Designing a minibinder for Thoeris protein ThsB

The binder covered a mixed surface on the TIR-like domain-containing protein ThsB, from the bacterial Thoeris antiphage system. Helices rich in charged side chains formed one part of the site, and short strands and loops offering backbone groups and nonpolar contacts formed the other.

Target sequence: MARRVFFSFHYEEDINRSMTVRNSWVTRGKEAAGFIDKAEFEKVKRNGENAVYKWIDKQLEGTSVTVVLIGKETLNRQFVQYEIRKSIERGNAIIGIYIHNIRDVRTQRTSVKGNSHTVIGYYNDCTPMYFDSICDGLYDYSEDYGYYNLGSWIEKAAQKKGK

Starting design, a helical minibinder of 93 residues: DDEVIKKMFKALRSLVRELKAAKKEEDAIDKAADEDEDDDARYRRRDKIEDRIFKLRQKIYKFSASFAQYLRTNGSSSRDMARLRRLMPDSLY

Here is the predicted structure of the unmutated complex.
Amino acid sequence: MARRVFFSFHYEEDINRSMTVRNSWVTRGKEAAGFIDKAEFEKVKRNGENAVYKWIDKQLEGTSVTVVLIGKETLNRQFVQYEIRKSIERGNAIIGIYIHNIRDVRTQRTSVKGNSHTVIGYYNDCTPMYFDSICDGLYDYSEDYGYYNLGSWIEKAAQKKGK
Amino acid sequence: DDEVIKKMFKALRSLVRELKAAKKEEDAIDKAADEDEDDDARYRRRDKIEDRIFKLRQKIYKFSASFAQYLRTNGSSSRDMARLRRLMPDSLY
């Protein structure tokens, strides 16, 4: 069966840059989760925080790799942090891909590099868990030739997790 | 010391209350969204509240890490550590 990947990103800020990456993945006949259109996203949000968490849990079902598309504030957002934490609980491989150098097709602008050294959770002894310490790979889509390498990054991370 | 621990929990609960209030405000912005071709005013209000939520969460994380270290160093009960973990926001055990 095809590998199913969950894409985690900040919708309002980064949807267009994230579509560039996700579309390259699905064009190869692969499966993606975590994408919703604006109307569906707004509808889920209006039903409250728990509705969003339930939607995320459902989207993570059947996935083996989580790709965090790191924009300016992506790792600061509570839903992104929830997606990462649930991915850890599932045993998913987790990679980060900086997308700030992808030109937004609507605005024609790049953005600012996000901080991968952001607390996304705590260990049992309450010490902080940093994203850049737990991820299985950290890349820049533009500088690291992501159009060509995305597939290999995903498969390498999956292999590291023994899946 | 019990009095130090009591003061630290009081401070943490105060921060958690601020965070809950900010999240309620964010939820209200999302629920009040009307049809609009131009969302600039809504985006500015939402951006401000998202920034406040982030800063409050960072404060809580830093305070909780220091508090956890204090509890470990001072031989505090497992009850205090468990209570700390229950008060920490979002996605933490």

All structures and rankings here came from computed predictions of the interface, and none was measured at the bench. Each variant was made from the current lead, the best design up to that point, and compared with it.

1. R72K/S91V changed binder Arg72, which hydrogen-bonded to the backbone of target Asp125, and Ser91, which had no consistent partner. The variant ranked level with the starting design and was not kept. Lys72 formed a salt bridge with Asp125, while Val91 only grazed target Tyr122. Either basic side chain seemed acceptable beside this acidic loop residue.

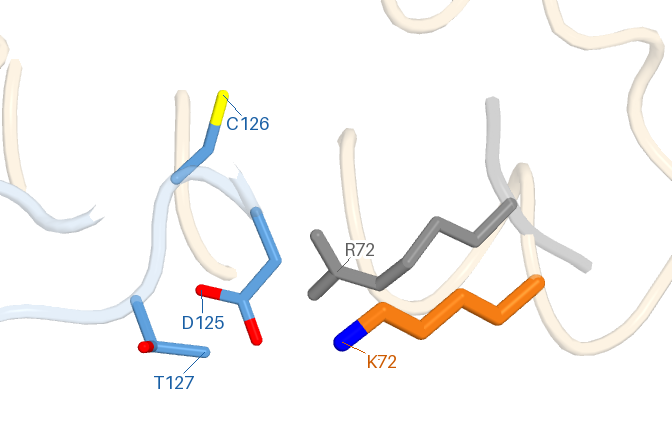
R72K near target Asp125, Cys126 and Thr127, with the old side chain gray, the new one orange and target residues blue. Only one of the repeated predictions is pictured each time, with dashes for its possible hydrogen bonds; the text goes by what most predictions agree on, which may be fewer bonds.

2. F54Y added a hydroxyl to binder Phe54, whose ring lay against target Asn76. This variant ranked lower and was dropped. The prediction could not place the binder reliably, leaving no new contacts to interpret. The hydroxyl may have lacked room or a hydrogen-bonding partner, but that remained a guess.

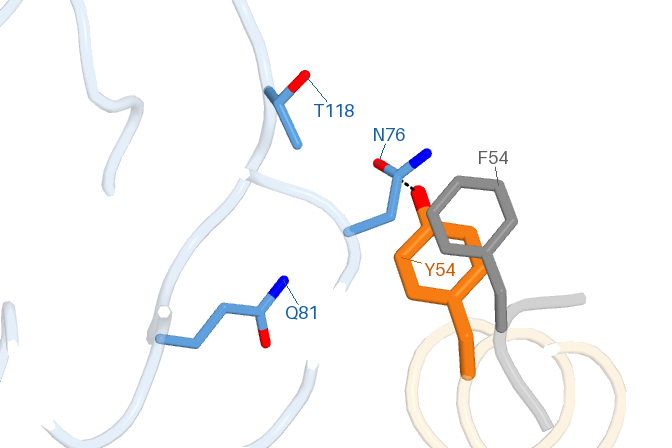
F54Y beside target Asn76, Gln81 and Thr118.

3. R46E/L92M replaced binder Arg46, which sat near the similarly positive target Lys45, and loop residue Leu92, which rested on target Tyr122. The pair ranked higher and became the current lead. Glu46 found no regular partner, Met92 touched both Tyr122 and Asn124, and binder Asp90 gained a backbone hydrogen bond with Tyr122. Relief of repulsion and a better seated loop were both plausible causes.

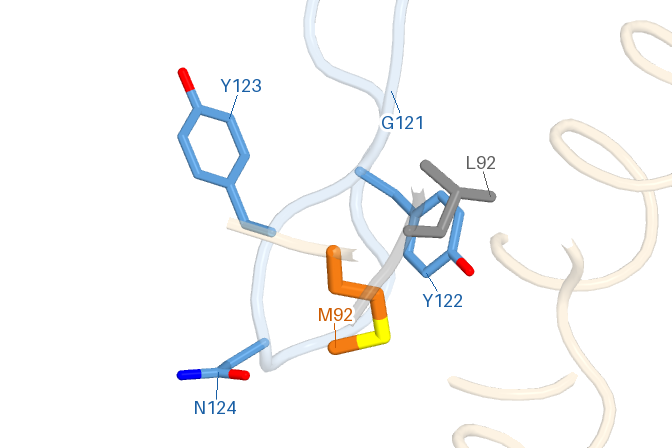
L92M with target Gly121, Tyr122, Tyr123 and Asn124.

4. D30L removed a charge from the binder's first helix, where Asp30 formed a salt bridge with target Lys45 but also lay near the acidic Glu42. It ranked higher and was carried forward. Leu30 nestled against Lys45 and Glu49, and binder Asp27 and Lys31 picked up the Glu49 backbone and Asn47, respectively, although binder Arg57 lost its hydrogen bond to Gln81. Charged side chains have nonpolar stems, and covering these was probably worth more than an ion pair offset by nearby repulsion.

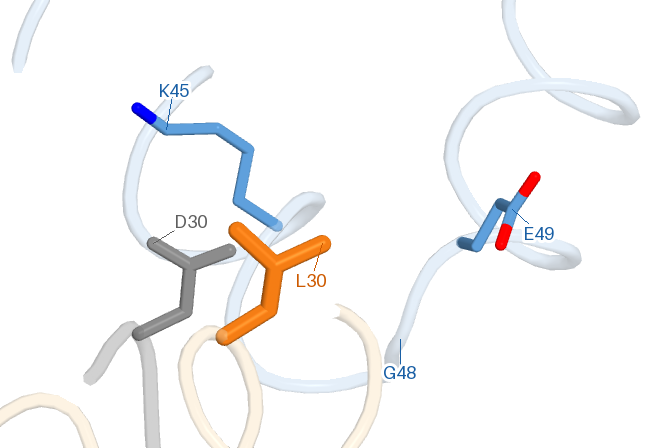
D30L among target Lys45, Gly48 and Glu49.

5. K23S shortened binder Lys23, which made a salt bridge with target Glu49 and a hydrogen bond to Gln78. The ranking hardly moved, so the current lead stayed. Ser23 scarcely reached Glu49, suggesting that the lysine's contacts had contributed little overall. Exposed ion pairs often gain little over the same charges sitting in water.

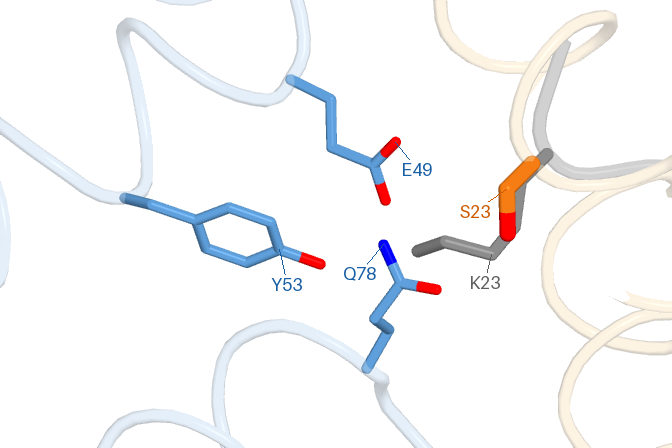
K23S opposite target Glu49, Tyr53 and Gln78.

6. K23R/Y43F again altered the lysine that engaged target Glu49 and Gln78, along with binder Tyr43, which leaned on target Glu12 and hydrogen-bonded to Glu42. The result ranked alongside the current lead and was set aside. Arg23 kept the salt bridge and Phe43 kept the Glu12 contact, but the hydrogen bonds to Gln78 and Glu42 disappeared. Neither bond looked essential.

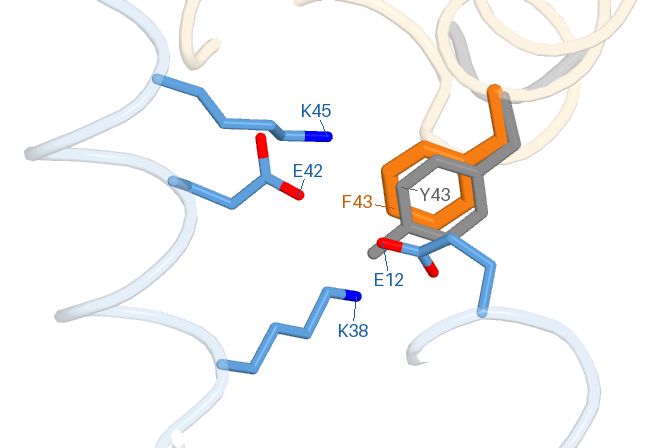
Y43F near target Glu12, Lys38, Glu42 and Lys45.

7. K23H put an imidazole ring in place of the binder lysine that reached target Glu49 and Gln78. The variant ranked higher and took over as the current lead. His23 both hydrogen-bonded to Glu49 and lay against it, while binder Glu50 settled onto Gln78 and Met92 shifted from target Tyr122 toward Ile88. A compact polar ring may have fitted here more closely than flexible lysine and arginine or short serine.

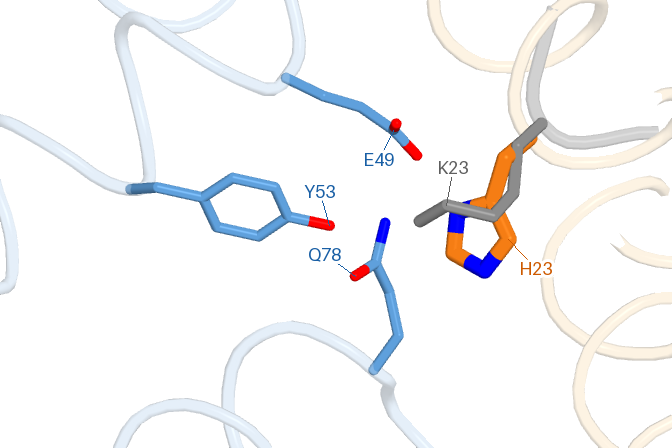
K23H facing target Glu49, Tyr53 and Gln78.

8. R42Y/Y61L changed two residues in the binder's second helix. Arg42 had a salt bridge with target Glu42, while Tyr61 rested on target Val119 and Tyr122 and made a backbone hydrogen bond with the latter. Together the edits ranked lower and were discarded. Tyr42 only brushed target Glu42 and Lys45, and Leu61 kept the nonpolar contacts without the hydrogen bond. Either loss could have been responsible.

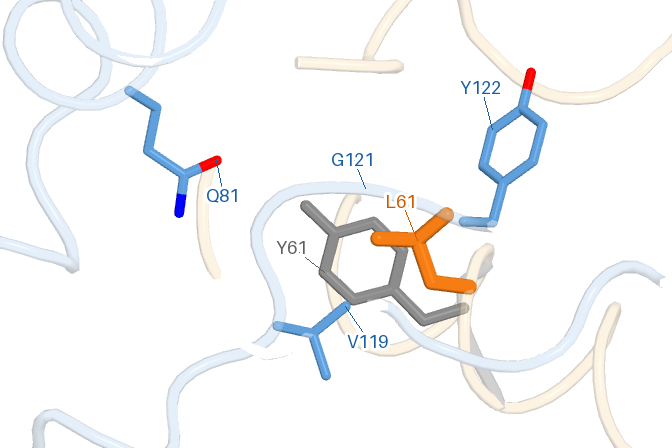
Y61L beside target Gln81, Val119, Gly121 and Tyr122.

9. R72K was tried alone, replacing the binder arginine that hydrogen-bonded to the backbone of target Asp125. It ranked no differently and was not adopted. Lys72 again paired with the Asp125 side chain; elsewhere, binder Gln58 gained a hydrogen bond to the Val119 backbone and Met92 lost one to Tyr122. The two ways of engaging Asp125 appeared interchangeable.

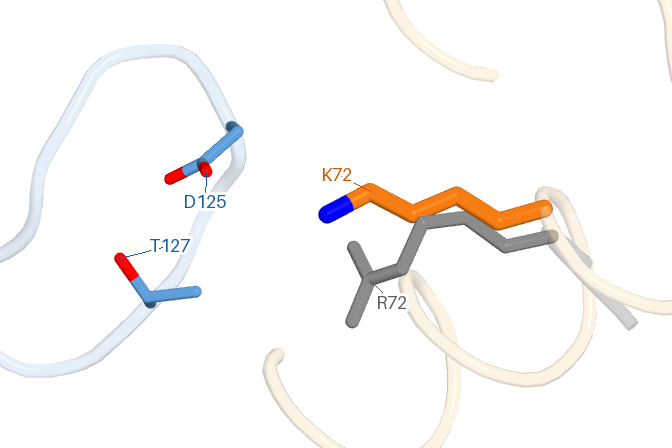
R72K next to target Asp125 and Thr127.

10. D90E/M92F altered the binder's terminal loop. Asp90 formed a salt bridge with target Arg85, Met92 touched target Arg85, Ile88, Gly121 and Met129, and both made backbone hydrogen bonds with Tyr122. The ranking was essentially unchanged, and the edits were left behind. Glu90 preserved the salt bridge, while Phe92 lay along Tyr122, Tyr123 and Asn124. The loop seemed able to trade one set of contacts for another.

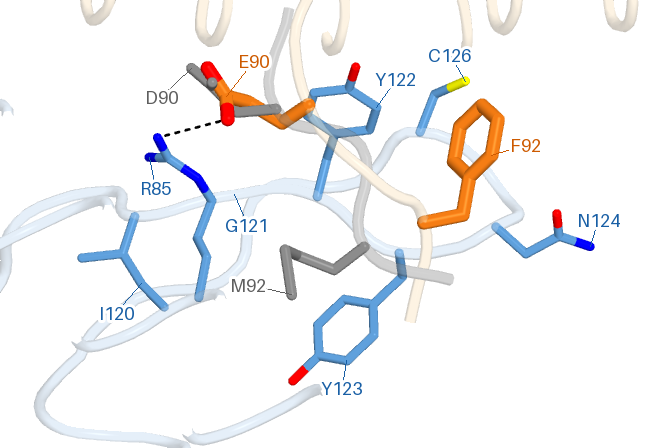
D90E/M92F with target Arg85, Ile120 through Asn124, and Cys126.

11. K31S/E35R replaced binder Lys31, which lay against target Asn47 and Gly48, and binder Glu35, which formed a salt bridge with target Arg46. This combination ranked lower and was dropped. Ser31 made only glancing contact, Arg35 found no lasting partner, and binder Asp51 lost its salt bridge with target Arg77. Lost coverage and a positive charge near Arg46 could each have hurt.

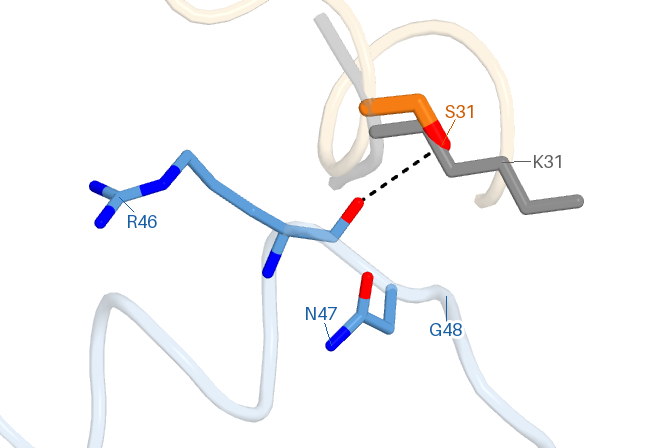
K31S near target Arg46, Asn47 and Gly48.

12. A33G/R85E changed binder Ala33, which touched target Arg46, and binder Arg85, which rested against target Asn124. The variant ranked below the current lead and was not kept. Both replacements largely lost hold of those partners. Glycine may have loosened the binder's loop, or Glu85 may have been ill suited to the neighborhood of target Asp125, but the pairing left this open.

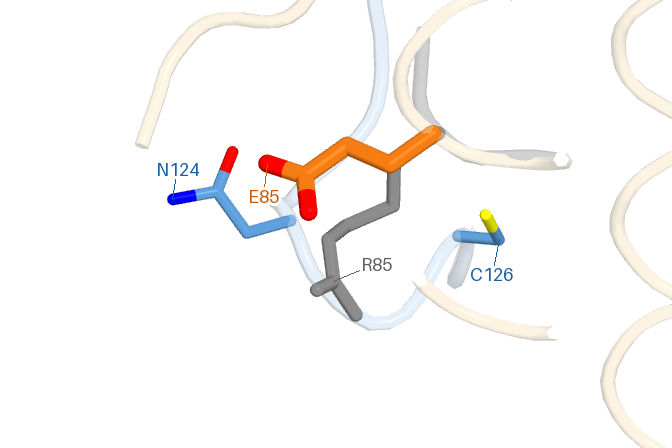
R85E in the binder, beside target Asn124 and Cys126.

13. D39E/M92F lengthened binder Asp39, the salt-bridge partner of target Lys38, and again replaced Met92, which touched target Arg85, Ile88, Gly121 and Met129 and bonded to the Tyr122 backbone. It ranked about equal, leaving the current lead in place. Glu39 retained the salt bridge, and Phe92 spread across Tyr122, Tyr123, Asn124 and Cys126. Both positions apparently tolerated these conservative swaps.

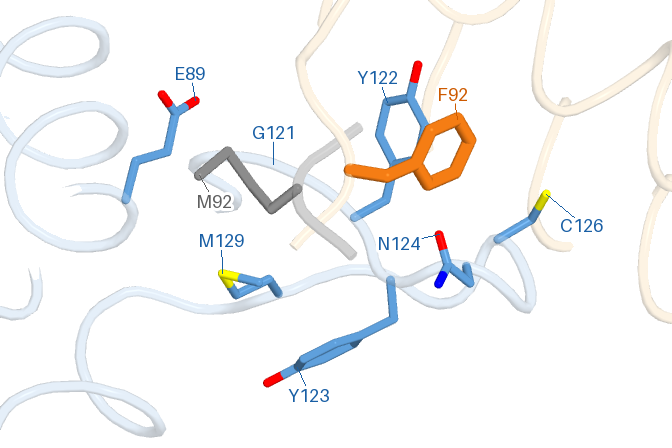
M92F among target Glu89, Gly121 through Asn124, Cys126 and Met129.

14. R42K exchanged the binder arginine paired with target Glu42 for lysine. With no real change in rank, it was set aside. Lys42 scarcely touched Glu42, while binder Tyr61 gained contact with target Ile120 and Gly121. The salt bridge thus looked dispensable, which hinted that Y61L had caused the drop in variant 8, though harm from Tyr42 could not be excluded.

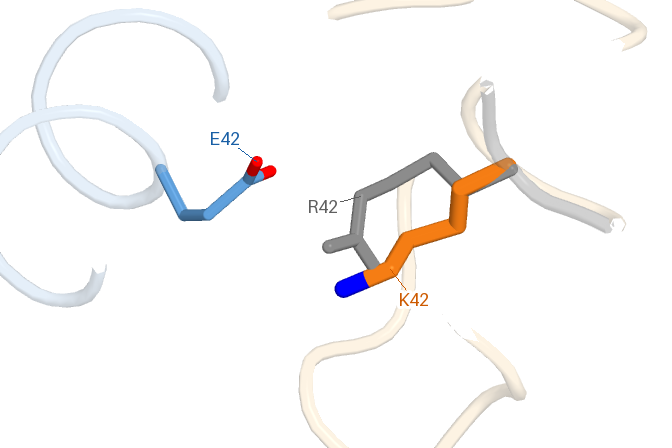
R42K in the binder, opposite target Glu42.

15. E35F/S91N replaced binder Glu35, the partner of target Arg46, and Ser91, which skimmed target Tyr122 and Asn124. The variant tied roughly with the current lead and went no further. Phe35 lay against target Glu42 and Arg46, and Asn91 touched Tyr122 and made a backbone hydrogen bond with it. These contacts may have offset the salt bridges lost at target Arg46 and, elsewhere, between binder Asp51 and target Arg77.

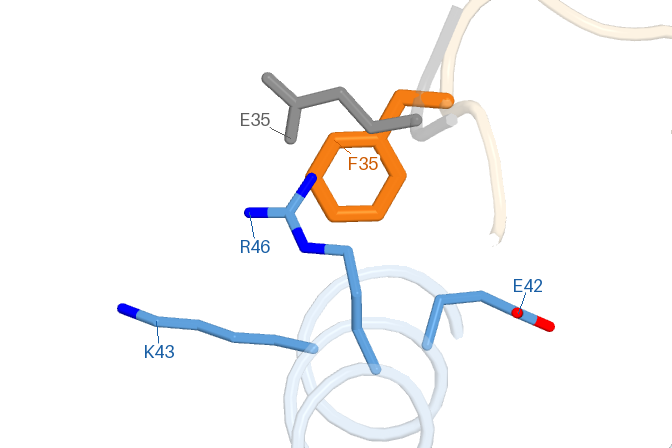
E35F with target Glu42, Lys43 and Arg46.

16. L30V shortened binder Leu30, which now sat among target Lys45, Gly48, Glu49 and Phe79. The variant ranked far lower and was discarded. Val30 reached only Lys45, and binder His23, Asp27 and Lys31 all lost contacts with Glu49 or Asn47. Being nonpolar was evidently not enough. Leucine's reach probably seated this whole stretch of helix, and valine's lower helix propensity may have added to the cost.

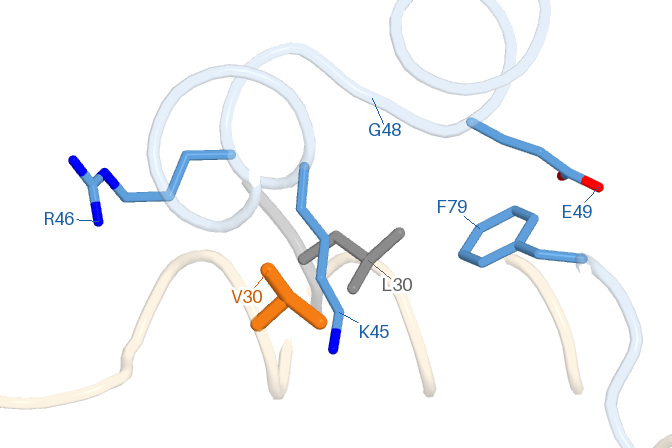
L30V among target Lys45, Arg46, Gly48, Glu49 and Phe79.

17. E26S/Y93L changed binder Glu26, which hydrogen-bonded to target Gln78 but pressed against the similarly negative Glu49, and the terminal Tyr93, which touched target Ile88 and made backbone hydrogen bonds with Asn124. The pair ranked higher and became the current lead. Ser26 hydrogen-bonded to both Glu49 and Gln78, whereas Leu93 merely grazed target Glu89. Binder Glu50 and Gln58 also gained hydrogen bonds, to Gln78 and the Val119 backbone. Turning a repulsion into a hydrogen bond was the likelier explanation, though neither edit was tested alone.

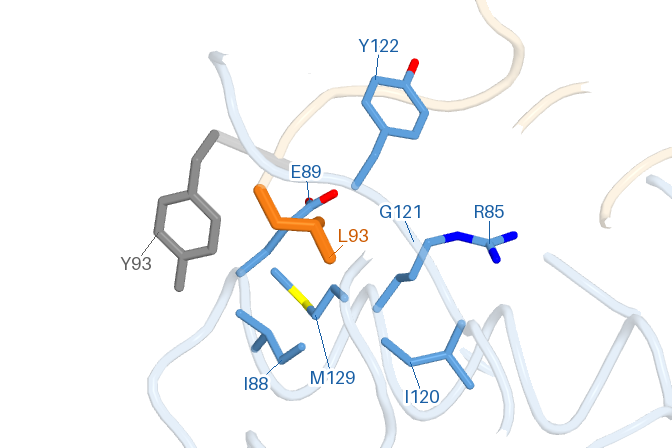
Y93L near target Arg85, Ile88, Glu89, Ile120 through Tyr122, and Met129.

18. L30E/M88F replaced binder Leu30, which covered target Lys45, Gly48 and Glu49, and binder Met88, which rested on target Tyr122 and Cys126 and made a backbone hydrogen bond with Tyr122. The ranking fell far lower, and the current lead stood. Glu30 formed a salt bridge with Lys45 but lay near target Glu42, much as Asp30 had, and binder Lys31 came away from Asn47 and Gly48. Phe88 held Tyr122 but lost Cys126. Variants 4 and 16 pointed toward position 30 as the main cause, without clearing M88F.

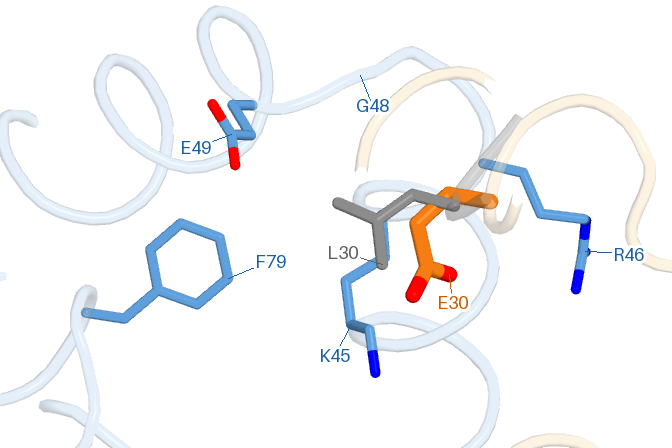
L30E among target Lys45, Arg46, Gly48, Glu49 and Phe79.

The best design overall was variant 17, carrying K23H/E26S/D30L/R46E/L92M/Y93L. It ranked far higher than the starting design, and its interface was predicted with confidence.

Final design: DDEVIKKMFKALRSLVRELKAAHKESDAILKAADEDEDDDARYRREDKIEDRIFKLRQKIYKFSASFAQYLRTNGSSSRDMARLRRLMPDSML

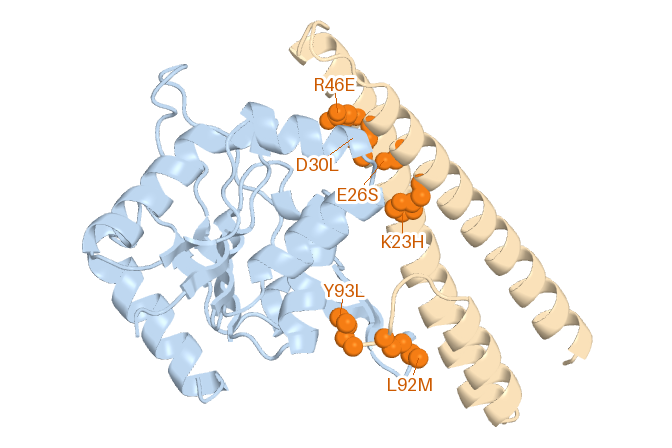
The whole final complex, with the target pale blue, the binder pale orange and side chains that differ from the start shown as orange spheres.

The predictions favored, most clearly, leucine at binder position 30, covering target Lys45, Gly48 and Glu49. Designs with a shorter or acidic residue there ranked lower, even when it made a salt bridge. Around target Glu49 and Gln78, they favored compact hydrogen-bonding residues: histidine at 23 and, on evidence from a paired edit, serine at 26. Glutamate at binder position 46, also introduced in a pair, ended up in a salt bridge with target Lys45.

In the binder's second helix, the predictions favored phenylalanine over tyrosine at 54, against target Asn76. Less certainly, they supported keeping Tyr61 and Met88 against the target strand around Tyr122, along with binder Lys31, Ala33 and Arg85, all changed only in pairs. Binder positions 39, 42, 72, 90 and 92 accepted conservative swaps without benefit. Overall, the modelled surface rewarded close fit more than added ion pairs, and the changes to avoid were those that uncovered the target's Lys45 to Glu49 segment or set like charges against it.